# Tuning a nanobody against a Stage 0 sporulation protein A homolog

The target is the Stage 0 sporulation protein A homolog from Lachnospiraceae.

Target sequence: MKKILLIDDNINFLKPLSNLLQKNFDVYMATGVKEAIQILESIHIDMICSDYFMGDGTGLDIIKKVNSLNICIPFIILSGLEDPELIQEVESCHAIFLNKTNPELLSKLCTIGYSE

Starting nanobody, numbered sequentially rather than by an antibody scheme: QVQLVESGGGLVQAGGSLRLSCAASGRTSIIKDVGWFRQAPGKEREFVAAIRWSGDDTYYADSVKGRFTISRDNAKNTVYLQMNSLKPEDTAVYYCAADDSGTGPQISPQLYDYWGQGTQVTVSS

Predicted complex (target, then binder):
Amino acid sequence: MKKILLIDDNINFLKPLSNLLQKNFDVYMATGVKEAIQILESIHIDMICSDYFMGDGTGLDIIKKVNSLNICIPFIILSGLEDPELIQEVESCHAIFLNKTNPELLSKLCTIGYSE
Amino acid sequence: QVQLVESGGGLVQAGGSLRLSCAASGRTSIIKDVGWFRQAPGKEREFVAAIRWSGDDTYYADSVKGRFTISRDNAKNTVYLQMNSLKPEDTAVYYCAADDSGTGPQISPQLYDYWGQGTQVTVSS
Repeated sequence: MKKILLIDDNINFLKPLSNLLQKNFDVYMATGVKEAIQILESIHIDMICSDYFMGDGTGLDIIKKVNSLNICIPFIILSGLEDPELIQEVESCHAIFLNKTNPELLSKLCTIGYSE
Repeated sequence: QVQLVESGGGLVQAGGSLRLSCAASGRTSIIKDVGWFRQAPGKEREFVAAIRWSGDDTYYADSVKGRFTISRDNAKNTVYLQMNSLKPEDTAVYYCAADDSGTGPQISPQLYDYWGQGTQVTVSS
């Protein structure tokens, strides 16, 4: 199965989403930017799905690190709000924006992860 | 529902070795991942190593990579941490933790549901 890294400092969102995704992915979890970078430097990850605001930084901090490592994998930013300025910034970094409340969130993540 | 008991801590000279054990009891069939964490006085708890309960996936903090080895014995419901080439900086209380919701090694203490009481490791110069 493809390896997905889920990043969110809200474990009440992170754990239920991980349980849903385990059917289709090997799920790795991080609760912040530092932990996410530690995983990315040590484990091969096929797809990243990150919250934007976290206690120790933002999803953009992770995008910058991924780019500096020349890692070319799908990167999704999740948010509970559709802020046009945030969407524009995320998409200008070649990441995909998805709403946390999207009823098709799971199917969209699977489509992105397994597209060739 | 899961109880974890650490053992094997003690006093050791720098350059020496210790083997820690984490014995799991109760509903051990729900365990997905087991990790070792440590906390020195005045410091935050830090990740040491993790292993997937039903596989061979392992993960190590950079500070212990090449010196520490995590392993498991499923017949005894026990996870081990072999600590070699110990340094004074390794002095800490070592905690075993278990998780029932992940599928791979987890490095965040917030993701672990069950915790042992800890065992003291002291490395002297």

All structures and outcomes here are computed predictions, not measurements, and real binding may differ.

## Variant 1: S101->K/P105->I

The pair S101->K/P105->I, in the binder's CDR3 loop, is expected to lower affinity for the target. Neither the starting nanobody nor this variant can be placed reliably on the target, so contacts cannot explain the difference. The starting sequence remains the working design.

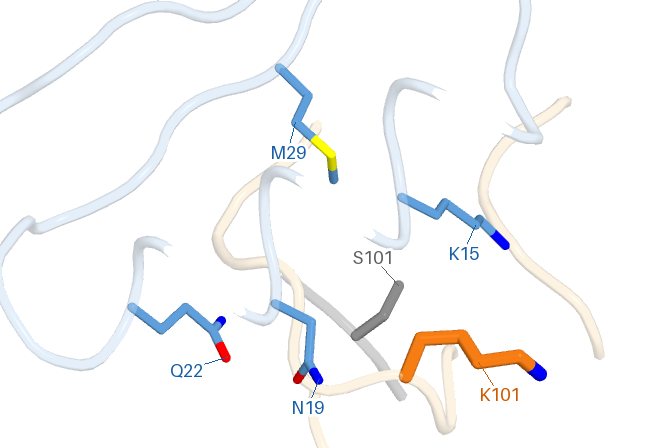
S101->K is shown with the old side chain in gray, the new one in orange, and target residues K15, N19, Q22 and M29 in blue. Each close-up shows one of several predicted models, with close polar atoms joined by dashes; the description keeps to bonds found in a majority of the models.

## Variant 2: D99->I/S101->V

If D99->I/S101->V were made in CDR3, binding would probably improve. The binder now takes up a defined position, with V101 resting against target K15, S18 and N19, and I99 grazing target K15 and M29.

Branched hydrocarbon side chains plausibly suit the methionine and the long carbon stem of the lysine, although neither replacement can be credited alone. Both enter the working design.

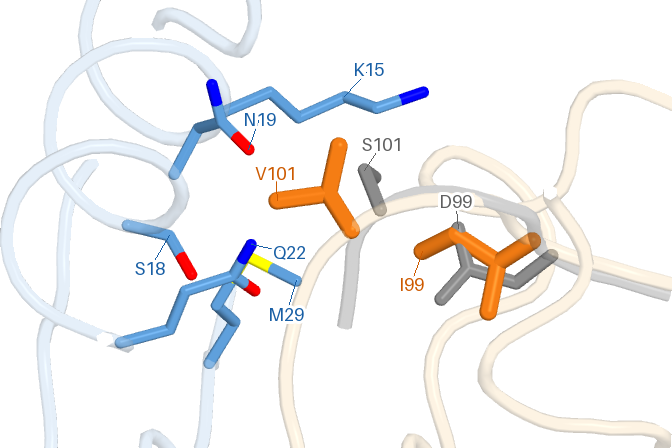
D99->I/S101->V is shown with target K15, S18, N19, Q22 and M29.

## Variant 3: S108->K/Q110->Y

Computationally, the binder carrying S108->K/Q110->Y in CDR3 binds far less favorably than the working design. Beforehand, S108 hydrogen-bonds to target T31 and E35, while Q110 lightly touches target I11 and T31. Afterward, the binder has no dependable placement.

Lysine might seem a natural partner for E35, but both new side chains are larger and may not fit. The pair is discarded.

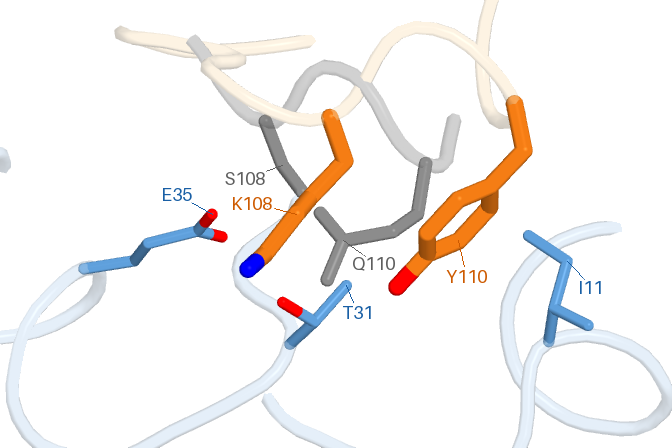
S108->K/Q110->Y is shown with target I11, T31 and E35.

## Variant 4: G102->P

For G102->P in CDR3, the predicted effect on binding is unfavorable. The glycine backbone hydrogen-bonds to target Q22, whereas proline leaves the whole complex uncertain. Proline has no amide hydrogen and restricts backbone angles, so it may prevent the loop from taking the required shape. Glycine stays.

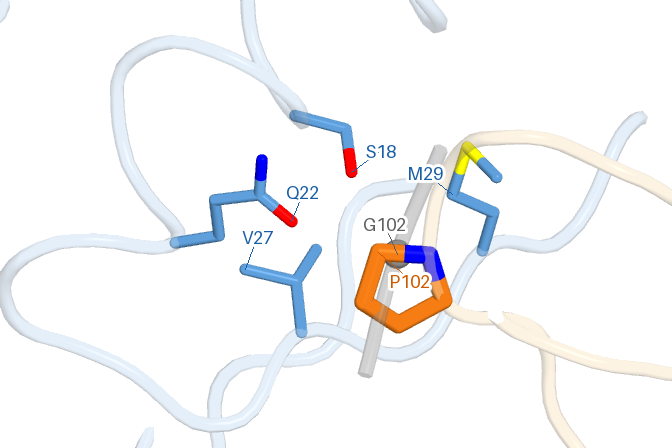
G102->P is shown with target S18, Q22, V27 and M29.

## Variant 5: P105->V

The P105->V variant's modelled grip on the target is tighter than before. At this CDR3 position proline lies against target Y28, while valine only brushes Y28 and I43. Nearby, however, binder T103 gains a hydrogen bond to target D26.

Removing the proline ring may let the neighboring residues settle more comfortably, outweighing the lighter local contact. V105 is carried forward.

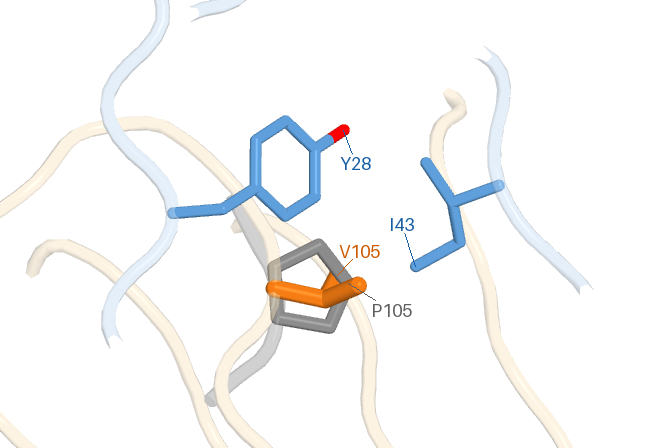
P105->V is shown with target Y28 and I43.

## Variant 6: D57->I/G102->R

Making D57->I/G102->R in the binder is expected to lower affinity sharply. D57, in CDR2, sits near the like-charged target D26, so removing its charge could relieve repulsion. Yet arginine adds great bulk where the G102 backbone bonds to target Q22, and no reliable complex emerges.

Crowding at 102 is a reasonable suspicion, but the two effects cannot be separated. Neither replacement is kept.

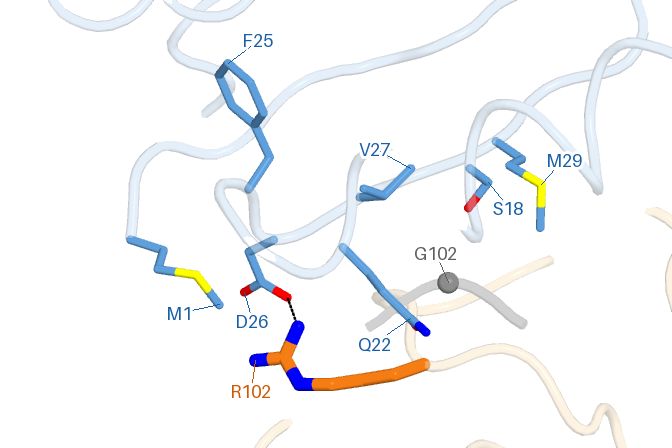
G102->R is shown with target residues including S18, Q22, F25, D26 and V27.

## Variant 7: R52->N

If R52->N were made in CDR2, binding would probably be about the same. Arginine forms a salt bridge with target D26, while the shorter, neutral asparagine makes no lasting contact. Meanwhile, binder D57 gains a hydrogen bond to target Y28.

The new bond may compensate, or the salt bridge may contribute little. The working design retains R52.

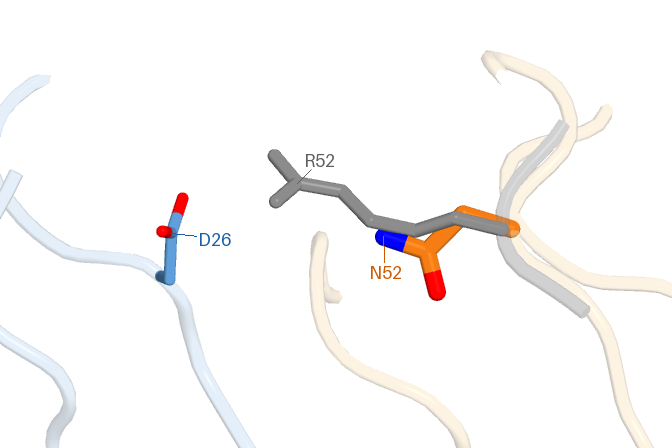
R52->N is shown with target D26.

## Variant 8: I107->V

In the computed comparison, the binder carrying I107->V in CDR3 binds less favorably than the working design. Isoleucine nestles against Q38 and I39 on a target helix, whereas valine, one carbon smaller, meets E35 instead. Binder Y59 also loses its packing against target I43.

Binder D57 again gains a bond to target Y28, but this apparently cannot repay the lost packing. I107 stays.

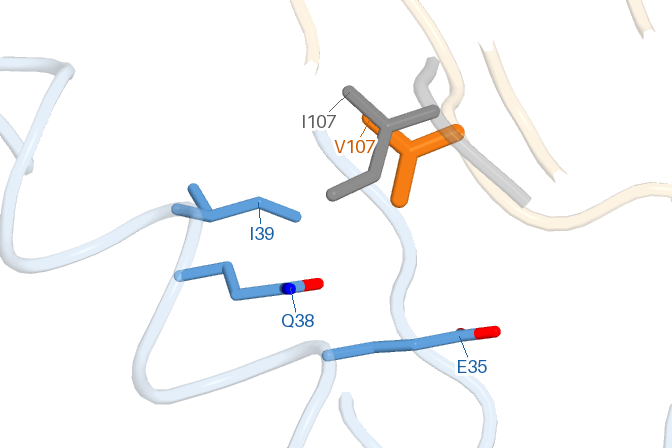
I107->V is shown with target E35, Q38 and I39.

## Variant 9: I99->L

For I99->L in CDR3, the computed effect on binding is unfavorable. Both isomers make only glancing contact with target K15 and M29. The difference appears farther along the loop, where binder T103 loses its main-chain hydrogen bond with the backbone of target V27.

Isoleucine branches closer to the backbone and may support the loop shape behind that pairing. It is retained.

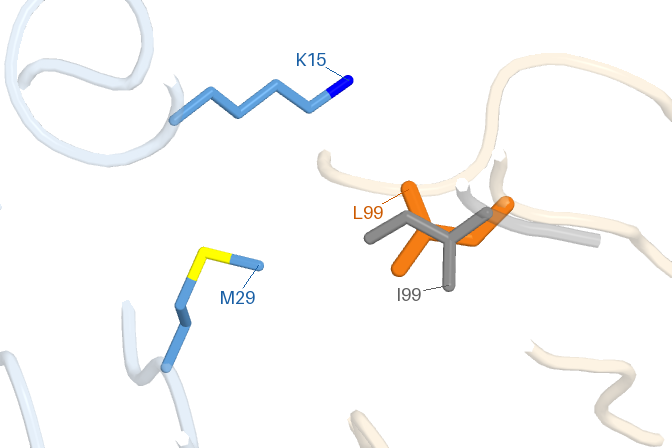
I99->L is shown with target K15 and M29.

## Variant 10: D33->S

The D33->S variant is predicted to hold the target more tightly than before. Neither residue at this CDR1 position makes a persistent target contact, although binder D57 gains the hydrogen bond to target Y28.

That bond also appears in variants 7 and 8 without an overall gain, so the contacts do not fully explain this result. S33 joins the working design.

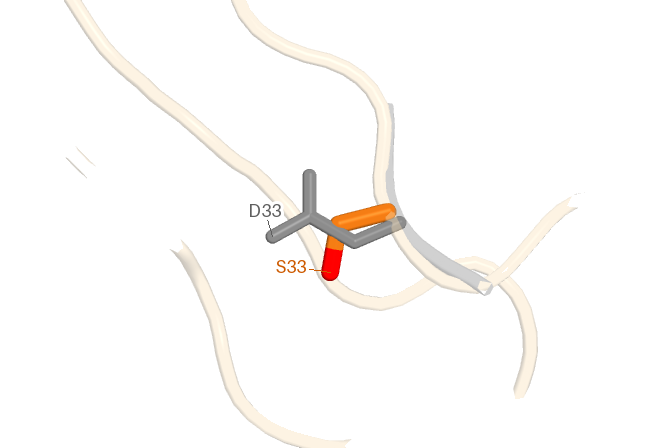
D33->S is shown, with no target residue close enough to draw.

## Variant 11: G102->L/S108->R

The pair G102->L/S108->R in CDR3 is expected to reduce affinity greatly. In the working design, the G102 backbone hydrogen-bonds to target Q22, and S108 to target E35. With both enlarged, the binder's position becomes uncertain.

Each site may need a small residue to approach its partner, and either replacement could be responsible. Both are dropped.

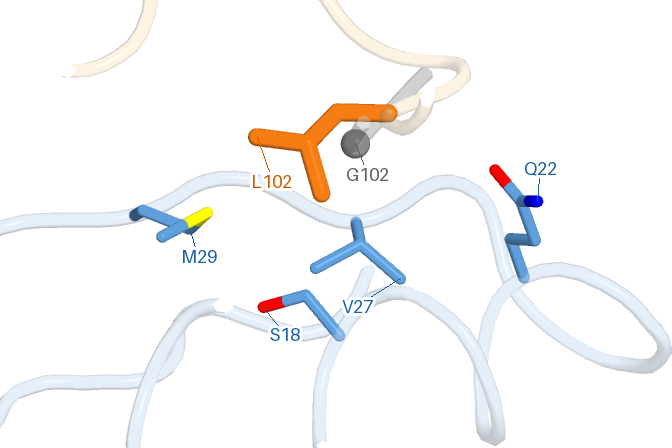
G102->L is shown with target S18, Q22, V27 and M29.

## Variant 12: D57->P/G102->A/G104->D

If D57->P/G102->A/G104->D were made, binding would probably be severely compromised. All three original residues form hydrogen bonds: D57 to target Y28, the G102 backbone to target Q22, and the G104 backbone to target D26 and V27. The variant finds no convincing binding position.

Replacing the glycines may strain CDR3, and D104 could repel target D26, but no single cause is isolated. The working design is unchanged.

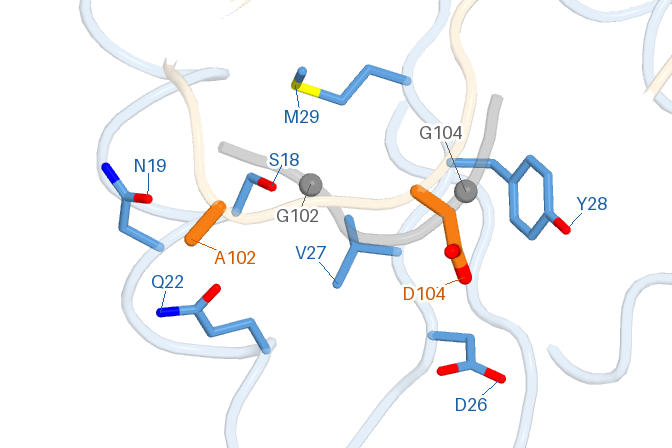
G102->A/G104->D is shown with target residues including Q22, D26, V27 and Y28.

## Variant 13: K32->V/L111->P

Computationally, the binder carrying K32->V/L111->P binds much less favorably than the working design. K32 in CDR1 merely skims target Q22. L111 in CDR3 lies against target I11, K15, M29 and T31, and its backbone hydrogen-bonds to K15.

The variant cannot be placed with confidence. Proline at the more engaged position is the likelier cause, though it is not tested alone. Neither replacement is kept.

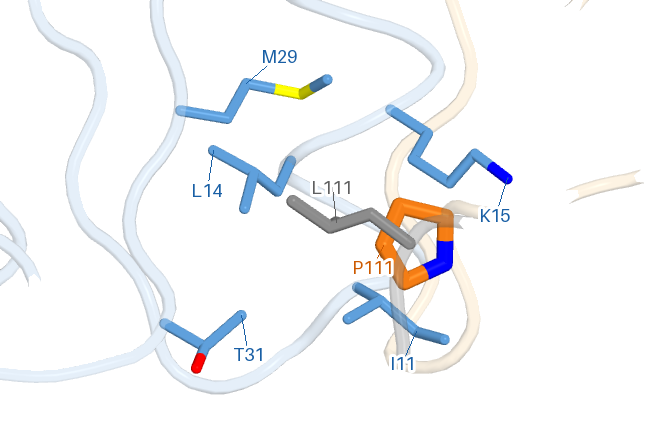
L111->P is shown with target I11, L14, K15, M29 and T31, the variant being laid onto the earlier design's pose.

## Variant 14: S108->M

For S108->M in CDR3, the predicted effect on binding is strongly unfavorable. Methionine touches target E35 but cannot reproduce serine's hydrogen bond to it. Binder V101 and V105 lose their packing against target S18 and Y28, respectively, and binder Y59 shifts its hydrogen bond from the target's Q38 backbone to S42.

This single replacement suggests that 108 needs a small hydrogen-bond donor, consistent with variants 3 and 11. Serine stays.

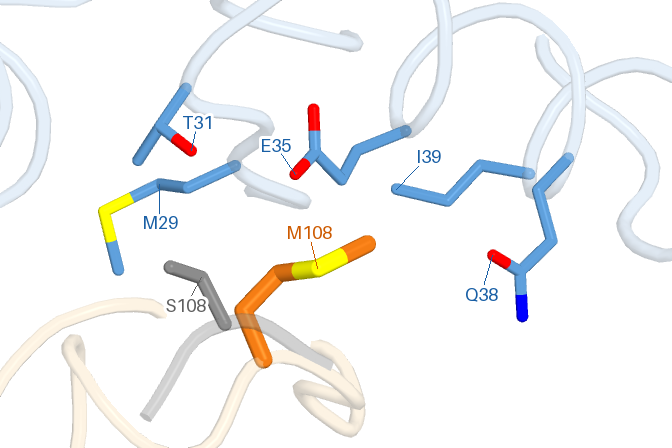
S108->M is shown with target M29, T31, E35, Q38 and I39.

## Variant 15: D57->E/L111->V/D113->E

The D57->E/L111->V/D113->E variant's predicted grip is tighter than before. In CDR2, the longer E57 keeps the hydrogen bond to target Y28, adds packing against it, and no longer holds its charge close to target D26. In CDR3, V111 covers less of the target but preserves the backbone bond to K15 and contact with M29. E113 maintains the salt bridge to target K15.

Binder Y59 switches to target S42, and V105 loses its packing on target Y28, as in variant 14, so those shifts alone are unlikely to decide either outcome. Better charge placement at 57 may help, but the credit belongs to the set. All three replacements are kept.

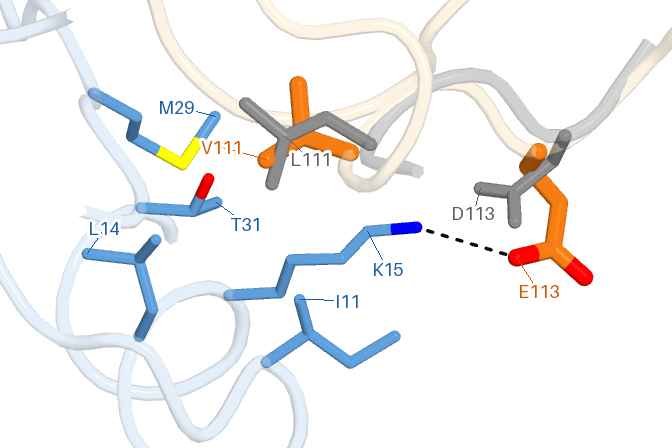
L111->V/D113->E is shown with target I11, L14, K15, M29 and T31.

## The resulting design

The best design carries D33->S/D57->E/D99->I/S101->V/P105->V/L111->V/D113->E. It is predicted to bind far better than the starting nanobody, with a confidently modelled interface.

Final sequence: QVQLVESGGGLVQAGGSLRLSCAASGRTSIIKSVGWFRQAPGKEREFVAAIRWSGDETYYADSVKGRFTISRDNAKNTVYLQMNSLKPEDTAVYYCAAIDVGTGVQISPQVYEYWGQGTQVTVSS

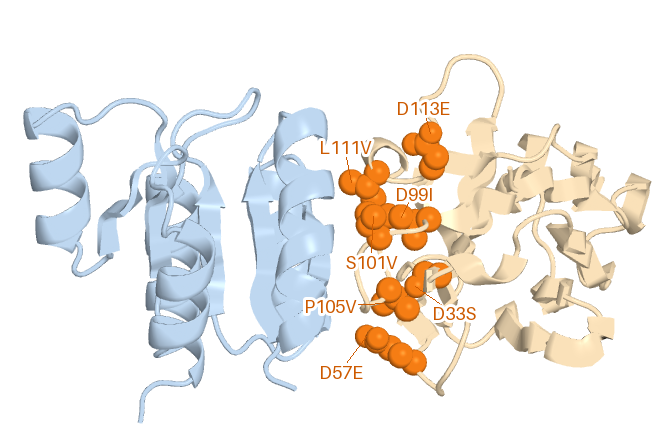
The final complex is shown with the target in pale blue, the binder in pale orange, and side chains that differ from the start as orange spheres.

## What this target wants from a binder

The predictions favor a CDR3 that runs closely along the target strand from D26 to M29. Binder T103 and G104 pair with the backbone of target V27, and Q106 bonds to the same strand. Around this core, they favor I99 and V101 together, glycine at 102, and valine over proline at 105.

At the flanking helices, the preferred residues are isoleucine at 107 against target Q38 and I39, and serine at 108 bonding to target E35 and nearby T31. Binder Q110 also bonds to T31, a nonpolar residue at 111 meets target M29, and an acid at 113 pairs with target K15. From CDR2, E57 engages target Y28 and Y59 engages target S42 and I43, while the R52 salt bridge appears replaceable.

The predictions disfavor bulk at 108, proline at 102, and even the conservative I99->L and I107->V. Every variant that replaces G102 or G104, or puts proline at 111, also fares worse, although most of that evidence comes from combined replacements.